# Editing a minibinder against a coral Apple domain-containing protein

Our target was an Apple domain-containing protein from Scleractinia.

Target sequence: MVLTCRFPVLLTLCQMFSGLIAQHCSRQVSVYEMMLQRHIFKILIVETSNTLECLTACNDEKRCQSFNFVVSKNICEMNNRTKEARPEDFVLDSDRYYYGRVRNRVPLGSIPELPAESCKEIKASEGEQAVSGNYWFKSNLPKYAVLVHCDMKTEGKA

Starting binder: SEEEERQEIIDKLEDVLIYLDLAISFGRMQLKKKGESEEIRAAIAKLQKAFKIVDEIIDILEQ

Backbone model:
């Protein structure tokens, strides 16, 4: 849990828990009033404000990278991307909160059901510990993914 | 092994942190949707204290 405490950016999130958690804000993963739009692959209606059902469903779904929870409707919107992979789609929404998956998250592009769009996207999604190797990518043909080699030692490190 | 048992305890405590984090986020959204509530604000404050305590316990176990 880890490298998300780059204090200039994450200090605002730590201040939301101010006074109590500033020393270890790297372990917080949910963001209220935010959502990841345009990457929802599955929607589940949960019983009466039970976000644990959403967490459980996401943990049981290999493609789940994060979810948006719609508070007024008890809807779990499971995403196949994290906010790190697609920051341009991480937007304000007053009726939602966003949860980034922590436990047993399948790395982006590591299975054909979770194909990536670029090596740069994989690097953004997985961070500085991204490993060079073969990854599944979206193809122009529907339902198909292809293996592509990514050299993570040179992606954005230079 | 002793190292594996220690890590299992840490993993369970990290799950507790996830649950506390989600409860805090839900409580903040309730304040926004249903208006001011001292009861919900007090509950959030207690959850934040619990989060800090568990976070500190994990730090001790990782030393």
């Amino acid at each position: 849990m880890v490298l998300t405490c780059r204090f200039p950016v994450l200090l605002t999130l730590c201040q939301m828990f101010s006074g109590l958690i500033a020393q270890h804000c790297s372990r917080q993963v949910s963001v209220y009033e935010m959502m990841l739009q345009r990457h929802i692959f599955k929607i589940l209606i949960v019983e009466t404000s039970n976000t644990l059902e959403c967490l459980t469903a996401c943990n049981d779904e290999k493609r789940c990278q994060s979810f948006n929870f719609v508070v007024s409707k008890n809807i779990c919107e499971m995403n196949n991307r994290t906010k790190e992979a697609r920051p341009e789609d991480f937007v304000l929404d007053s009726d939602r909160y966003y949860y980034g998956r922590v436990r047993n998250r399948v790395p982006l592009g590591s299975i054909p059901e979770l194909p990536a769009e670029s090596c740069k996207e994989i690097k953004a999604s997985e961070g500085e510990q991204a490993v060079s190797g073969n990854y599944w990518f979206k193809s122009n043909l529907p339902k198909y993914a292809v293996l592509v080699h990514c050299d993570m030692k040179t992606e954005g490190k230079a | 092994s002793e190292e594996e048992e220690r890590q299992e305890i840490i993993d369970k405590l990290e799950d507790v942190l996830i649950y506390l984090d989600l409860a805090i986020s839900f409580g903040r959204m309730q304040l926004k949707k249903k208006g001011e509530s001292e009861e919900i604000r007090a509950a959030i404050a207690k959850l934040q204290k619990a989060f800090k305590i568990v976070d500190e316990i994990i730090d001790i176990l990782e030393q």

Every structure and binding outcome here was computed rather than measured.

## 1. M29T

We began on binder helix 1 with M29T. The methionine had rested against target Y32, E33, V71, D95 and R96. In this mutant, predicted recognition of the target was far better, and it became the parent.

The binder shifted: its T29 settled against target S49 and V71, while its L22 reached target T51 and L52. Perhaps the long methionine had held the helix out of this position.

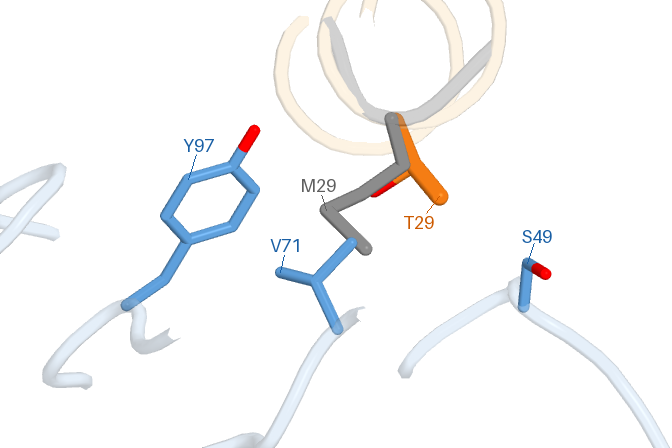
M29T beside target S49, V71 and Y97, with the old binder overlaid on the new pose, the old side chain gray, the new one orange and target residues blue. Each close-up shows one of several predicted models, with close polar atoms joined by dashes; the text counts only contacts that most of the models share.

## 2. K33E

A turn further along came K33E. In the parent, this lysine hydrogen-bonded to target S49, N74 and the backbone of V71. Predicted affinity for K33E was severely compromised, so we kept the lysine.

The mutant could not be placed reliably on the target. Lysine donates hydrogen bonds where glutamate only accepts them, so the edit probably removed an anchor.

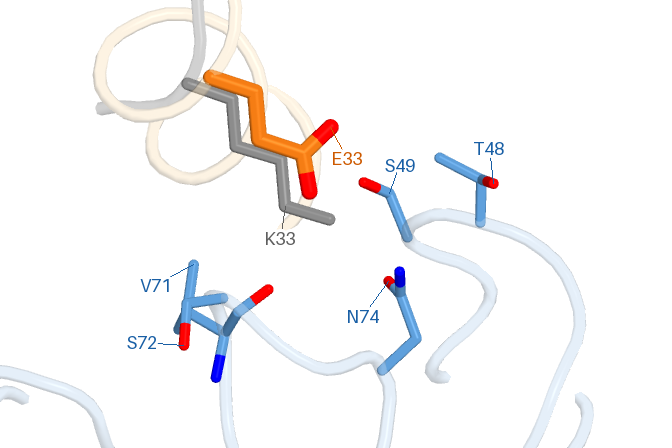
K33E with target S49, V71 and N74.

## 3. L22H

In the middle of helix 1, L22H replaced the leucine lying against target T51 and L52. Introducing it was predicted to raise binding, and we carried it forward.

Histidine kept those neighbours, reached target L55 and Y99, and hydrogen-bonded to T51. A ring with polar nitrogens seemed to suit this patch, where a hydroxyl sat among greasy side chains.

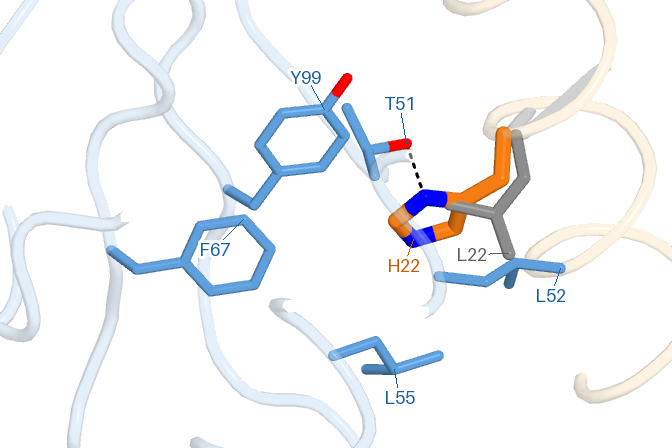
L22H with target T51, L52, L55 and Y99.

## 4. L17V

L17V shortened a helix 1 leucine that touched target M1 and R27. In this mutant, modelled recognition was essentially intact, and the parent stayed as it was.

Valine still met target R27 but no longer reached M1. Either that contact mattered little, or new hydrogen bonds from binder D21 to the target backbone made up for it.

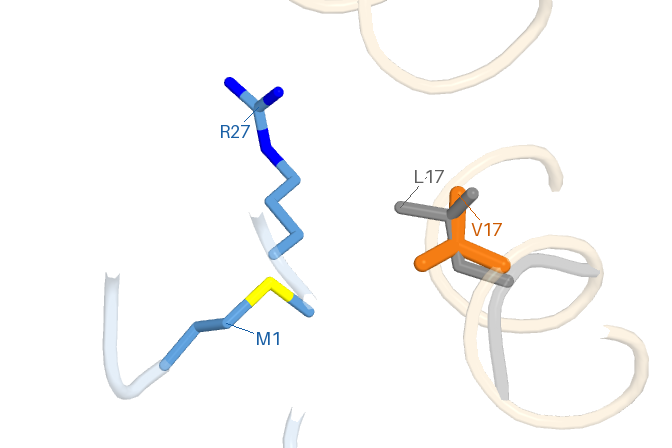
L17V with target M1 and R27.

## 5. T29I and K32I

Next, T29I and K32I came together on helix 1. The threonine had touched target S49 and V71, and the lysine had hydrogen-bonded to the backbone of target S94. Computed affinity for the pair improved, and both edits entered the parent.

Binder I29 added the target's aromatic F69 and Y97 to its neighbours, whereas I32 only grazed Y97. Fuller hydrophobic packing was a plausible reason, but neither edit was tested alone.

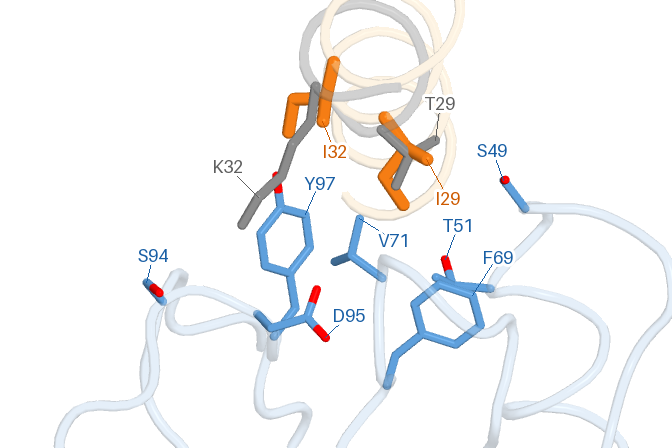
T29I and K32I with target S49, F69, V71, S94 and Y97.

## 6. H22F and I24L

This mutant combined H22F and I24L, both on helix 1. The histidine had hydrogen-bonded to target T51, while the isoleucine just brushed target Y32. Introducing the pair was expected to lower binding, and neither edit was kept.

Phenylalanine covered the same patch and added target F67, but could not make the hydrogen bond. Binder L24 remained marginal. The lost bond may have mattered, though we could not separate the two edits.

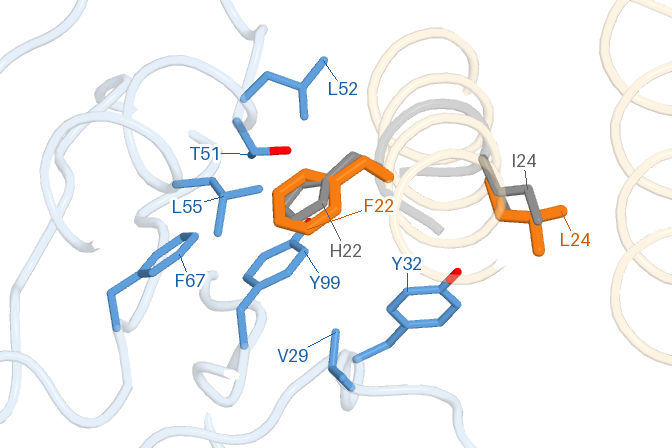
H22F and I24L with target Y32, T51, L52, F67 and Y99.

## 7. K52D

Over on helix 2, K52D reversed the charge of a residue with no lasting target contact. In this mutant, predicted recognition was better, and it became the parent.

The aspartate found no steady partner either, so its own contacts did not explain the gain. Elsewhere, hydrogen bonds appeared from binder D55 and D59 to target H24, and from binder D21 to target Q28. The effect may have been indirect.

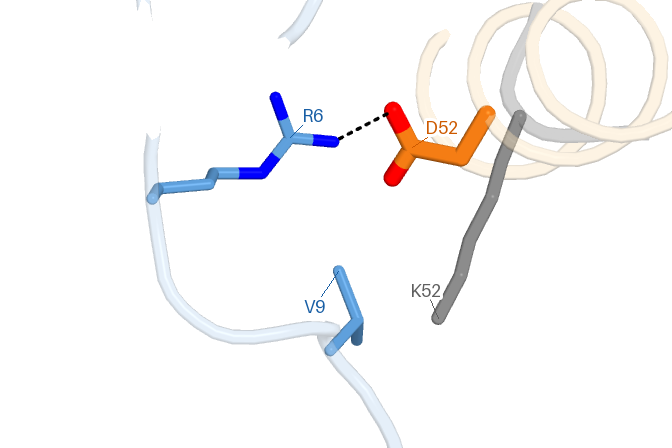
K52D with target R6 and V9.

## 8. E14R

E14R reversed a charge on helix 1, where the glutamate had formed a salt bridge with target R103. Modelled affinity for E14R was compromised, so the glutamate stayed.

The bridge was gone, and the new arginine sat close to target R27. We had probably traded attraction for repulsion on this positive stretch of the target.

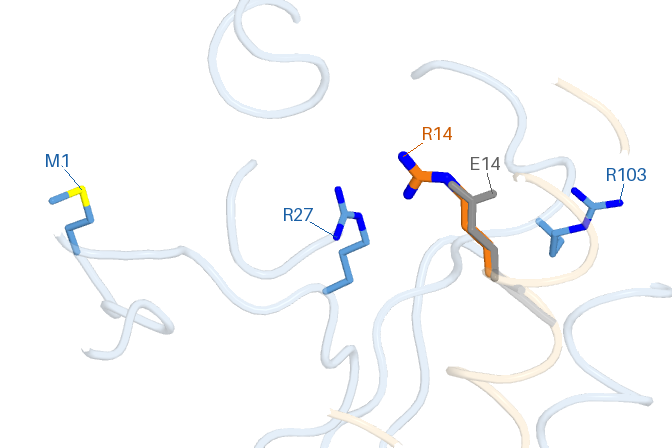
E14R with target R27 and R103.

## 9. F26S

F26S removed a helix 1 ring that leaned on target S49 and N50. Introducing it was predicted to weaken binding, and we retained the parent.

Serine hydrogen-bonded to the side chain and backbone of target T51, but the ring's packing vanished, and binder I29 lost target S49. Such bonds must compete with water, and apparently they did not repay the lost surface.

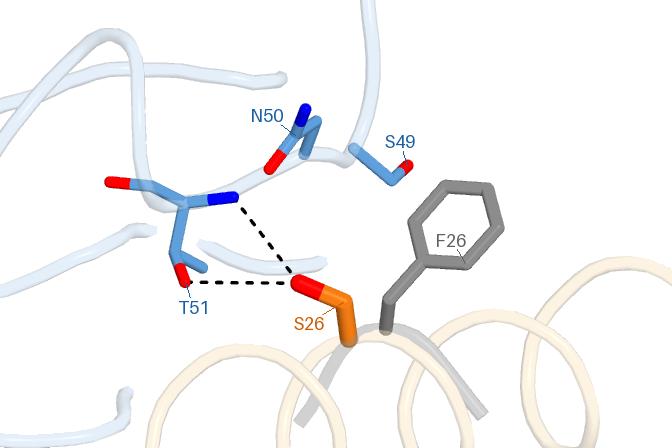
F26S with target S49, N50 and T51.

## 10. H22W

With H22W, we enlarged the ring that hydrogen-bonded to target T51 and nestled against L52, L55 and Y99. In this mutant, computed recognition was far poorer, so histidine remained.

Tryptophan bonded to target N50 instead and kept L52, but left T51, L55 and Y99. It was probably too bulky to sit where histidine had.

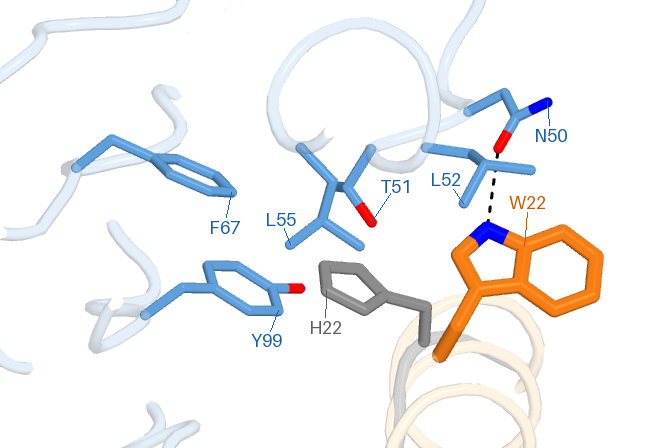
H22W with target N50, T51, L52, L55 and Y99.

## 11. S25W

S25W replaced a small helix 1 residue that touched target Y97 and hydrogen-bonded to Y99. Predicted affinity for S25W fell sharply, and the edit was dropped.

Tryptophan touched plenty of the target: T51, C54, L55, F67, F69 and Y97. Yet the serine's hydrogen bond disappeared, binder H22 lost target Y99, and binder F26 lost target N50. The big ring seemed to fit only at its neighbours' expense.

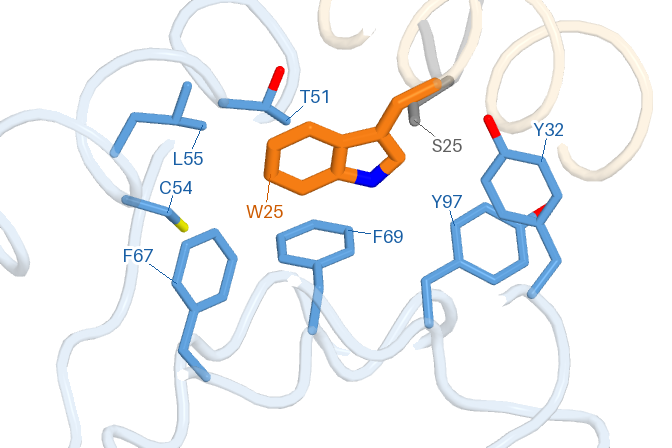
S25W with target T51, C54, L55, F67, F69 and Y97.

## 12. D59E

Back on helix 2, D59E lengthened an acid that hydrogen-bonded to target H24 and formed a salt bridge with R27. Introducing it was expected to reduce binding, so we kept aspartate.

Glutamate preserved the bridge but lost target H24, and binder D55 lost its bond to the backbone of target R27. Reach evidently mattered here as well as charge.

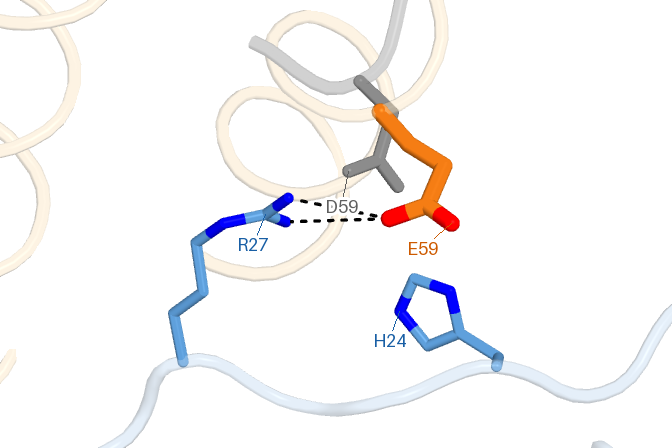
D59E with target H24 and R27.

## 13. D21H

D21H changed the helix 1 aspartate that hydrogen-bonded to target Q28 and to the side chain and backbone of S30. In this mutant, predicted recognition was much poorer, and the parent stood.

No dependable bound arrangement emerged. A likely explanation was that a mostly neutral ring could not replace a carboxylate as the acceptor in this polar network.

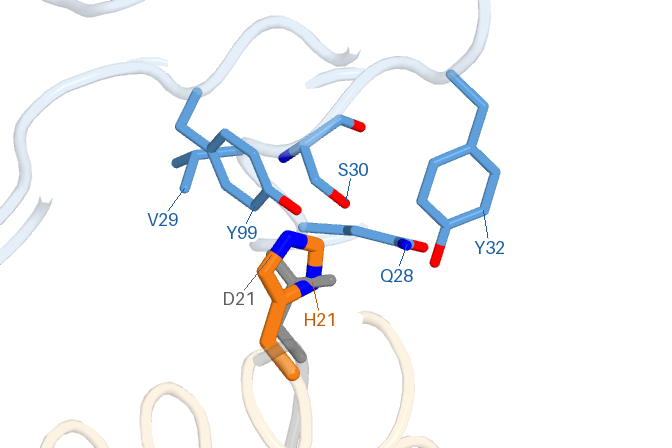
D21H overlaid on the parent's pose, with target Q28, V29 and S30.

## 14. I24M and E56Q

Here I24M on helix 1 was paired with E56Q on helix 2. The old residues had only skimmed target Y32 and H24, respectively. Computed affinity for the pair was about unaltered, and neither edit went forward.

Methionine lightly brushed target Q28 and Y32, and glutamine had no regular partner. Both positions appeared to lie at the fringe of the interface.

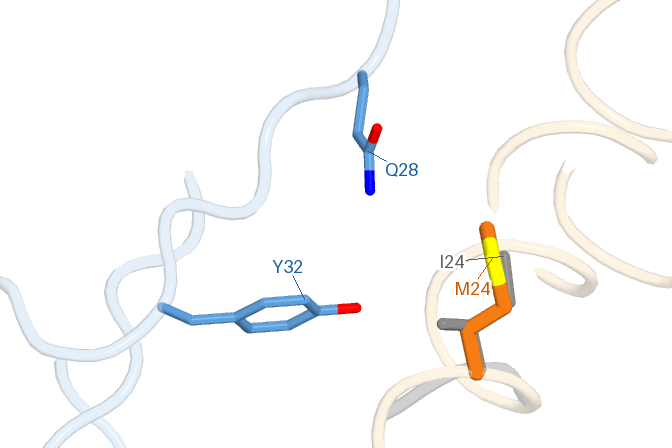
I24M with target Q28 and Y32.

## 15. H22L

H22L put the original leucine back in place of the histidine, which had engaged target T51, L52, L55 and Y99. Introducing it was predicted to lower binding, and we stayed with histidine.

Leucine touched only target T51 and L52, without a hydrogen bond. That supported the idea that histidine's combination of shape and polarity still counted in this later parent.

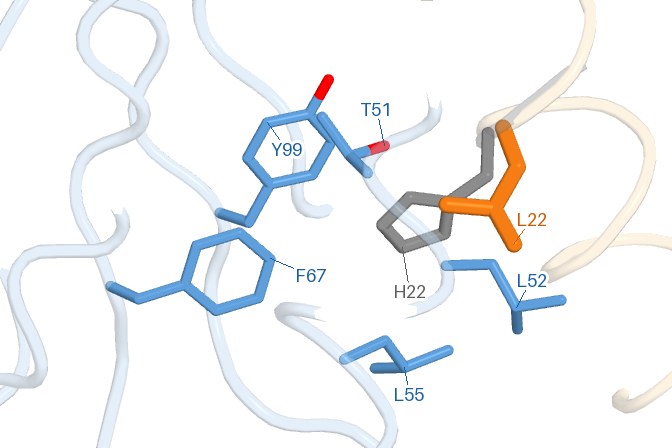
H22L with target T51, L52, L55 and Y99.

## 16. D21E

D21E extended the acid that hydrogen-bonded to target Q28 and S30. In this mutant, modelled recognition was about the same, so the parent was retained.

Glutamate gave up the hydrogen bond to target Q28, but still bonded to S30 and reached the backbone of V29. Set beside D21H, this suggested that the carboxylate mattered more than its exact reach.

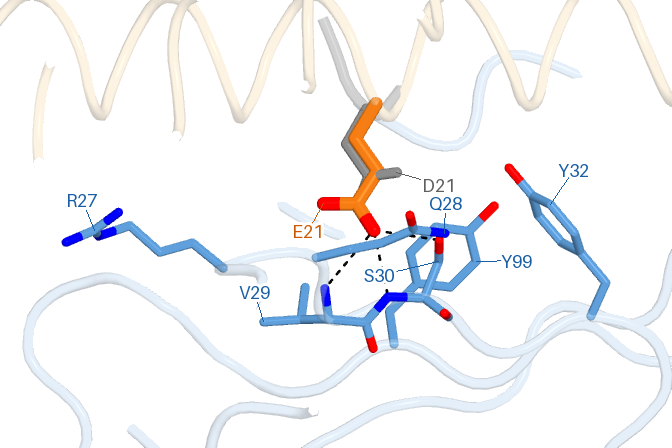
D21E with target Q28, V29 and S30.

## What this target wanted

The best design carried L22H, M29I, K32I and K52D. It was predicted to bind far better than the starting binder, with a confidently modelled interface.

Final binder: SEEEERQEIIDKLEDVLIYLDHAISFGRIQLIKKGESEEIRAAIAKLQKAFDIVDEIIDILEQ

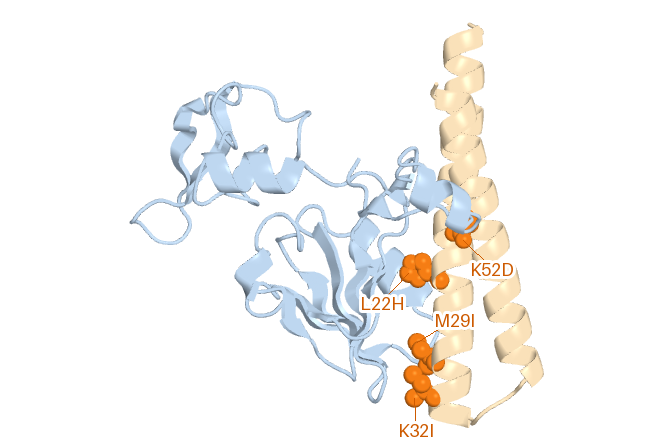
The final complex, with the target pale blue, the binder pale orange and side chains that differ from the start as orange spheres.

So what did the predictions favor? First, they favored acids facing the target's arginines: binder E14 and D15 at target R103, and binder D55, D59 and E62 at target R27. Aspartate was preferred to glutamate at binder position 59, where it also engaged target H24, and to lysine at position 52, outside the steady contacts.

Second, along binder helix 1, they favored a carboxylate of either length at 21 for target S30, histidine at 22 for the patch around target T51, and a small serine at 25 beside target Y97 and Y99. Further on, they favored phenylalanine's packing at 26, a compact branched residue at 29 against target V71, and lysine at 33 to donate hydrogen bonds. Binder positions 17, 24 and 56 looked more forgiving.

Finally, the predictions argued against reversing the binder's charge at 14 or 33, replacing the acid at 21 with histidine, leaving methionine at 29, or putting tryptophan at 22 or 25. Touching more of the target was no help when it displaced well-fitted contacts already there.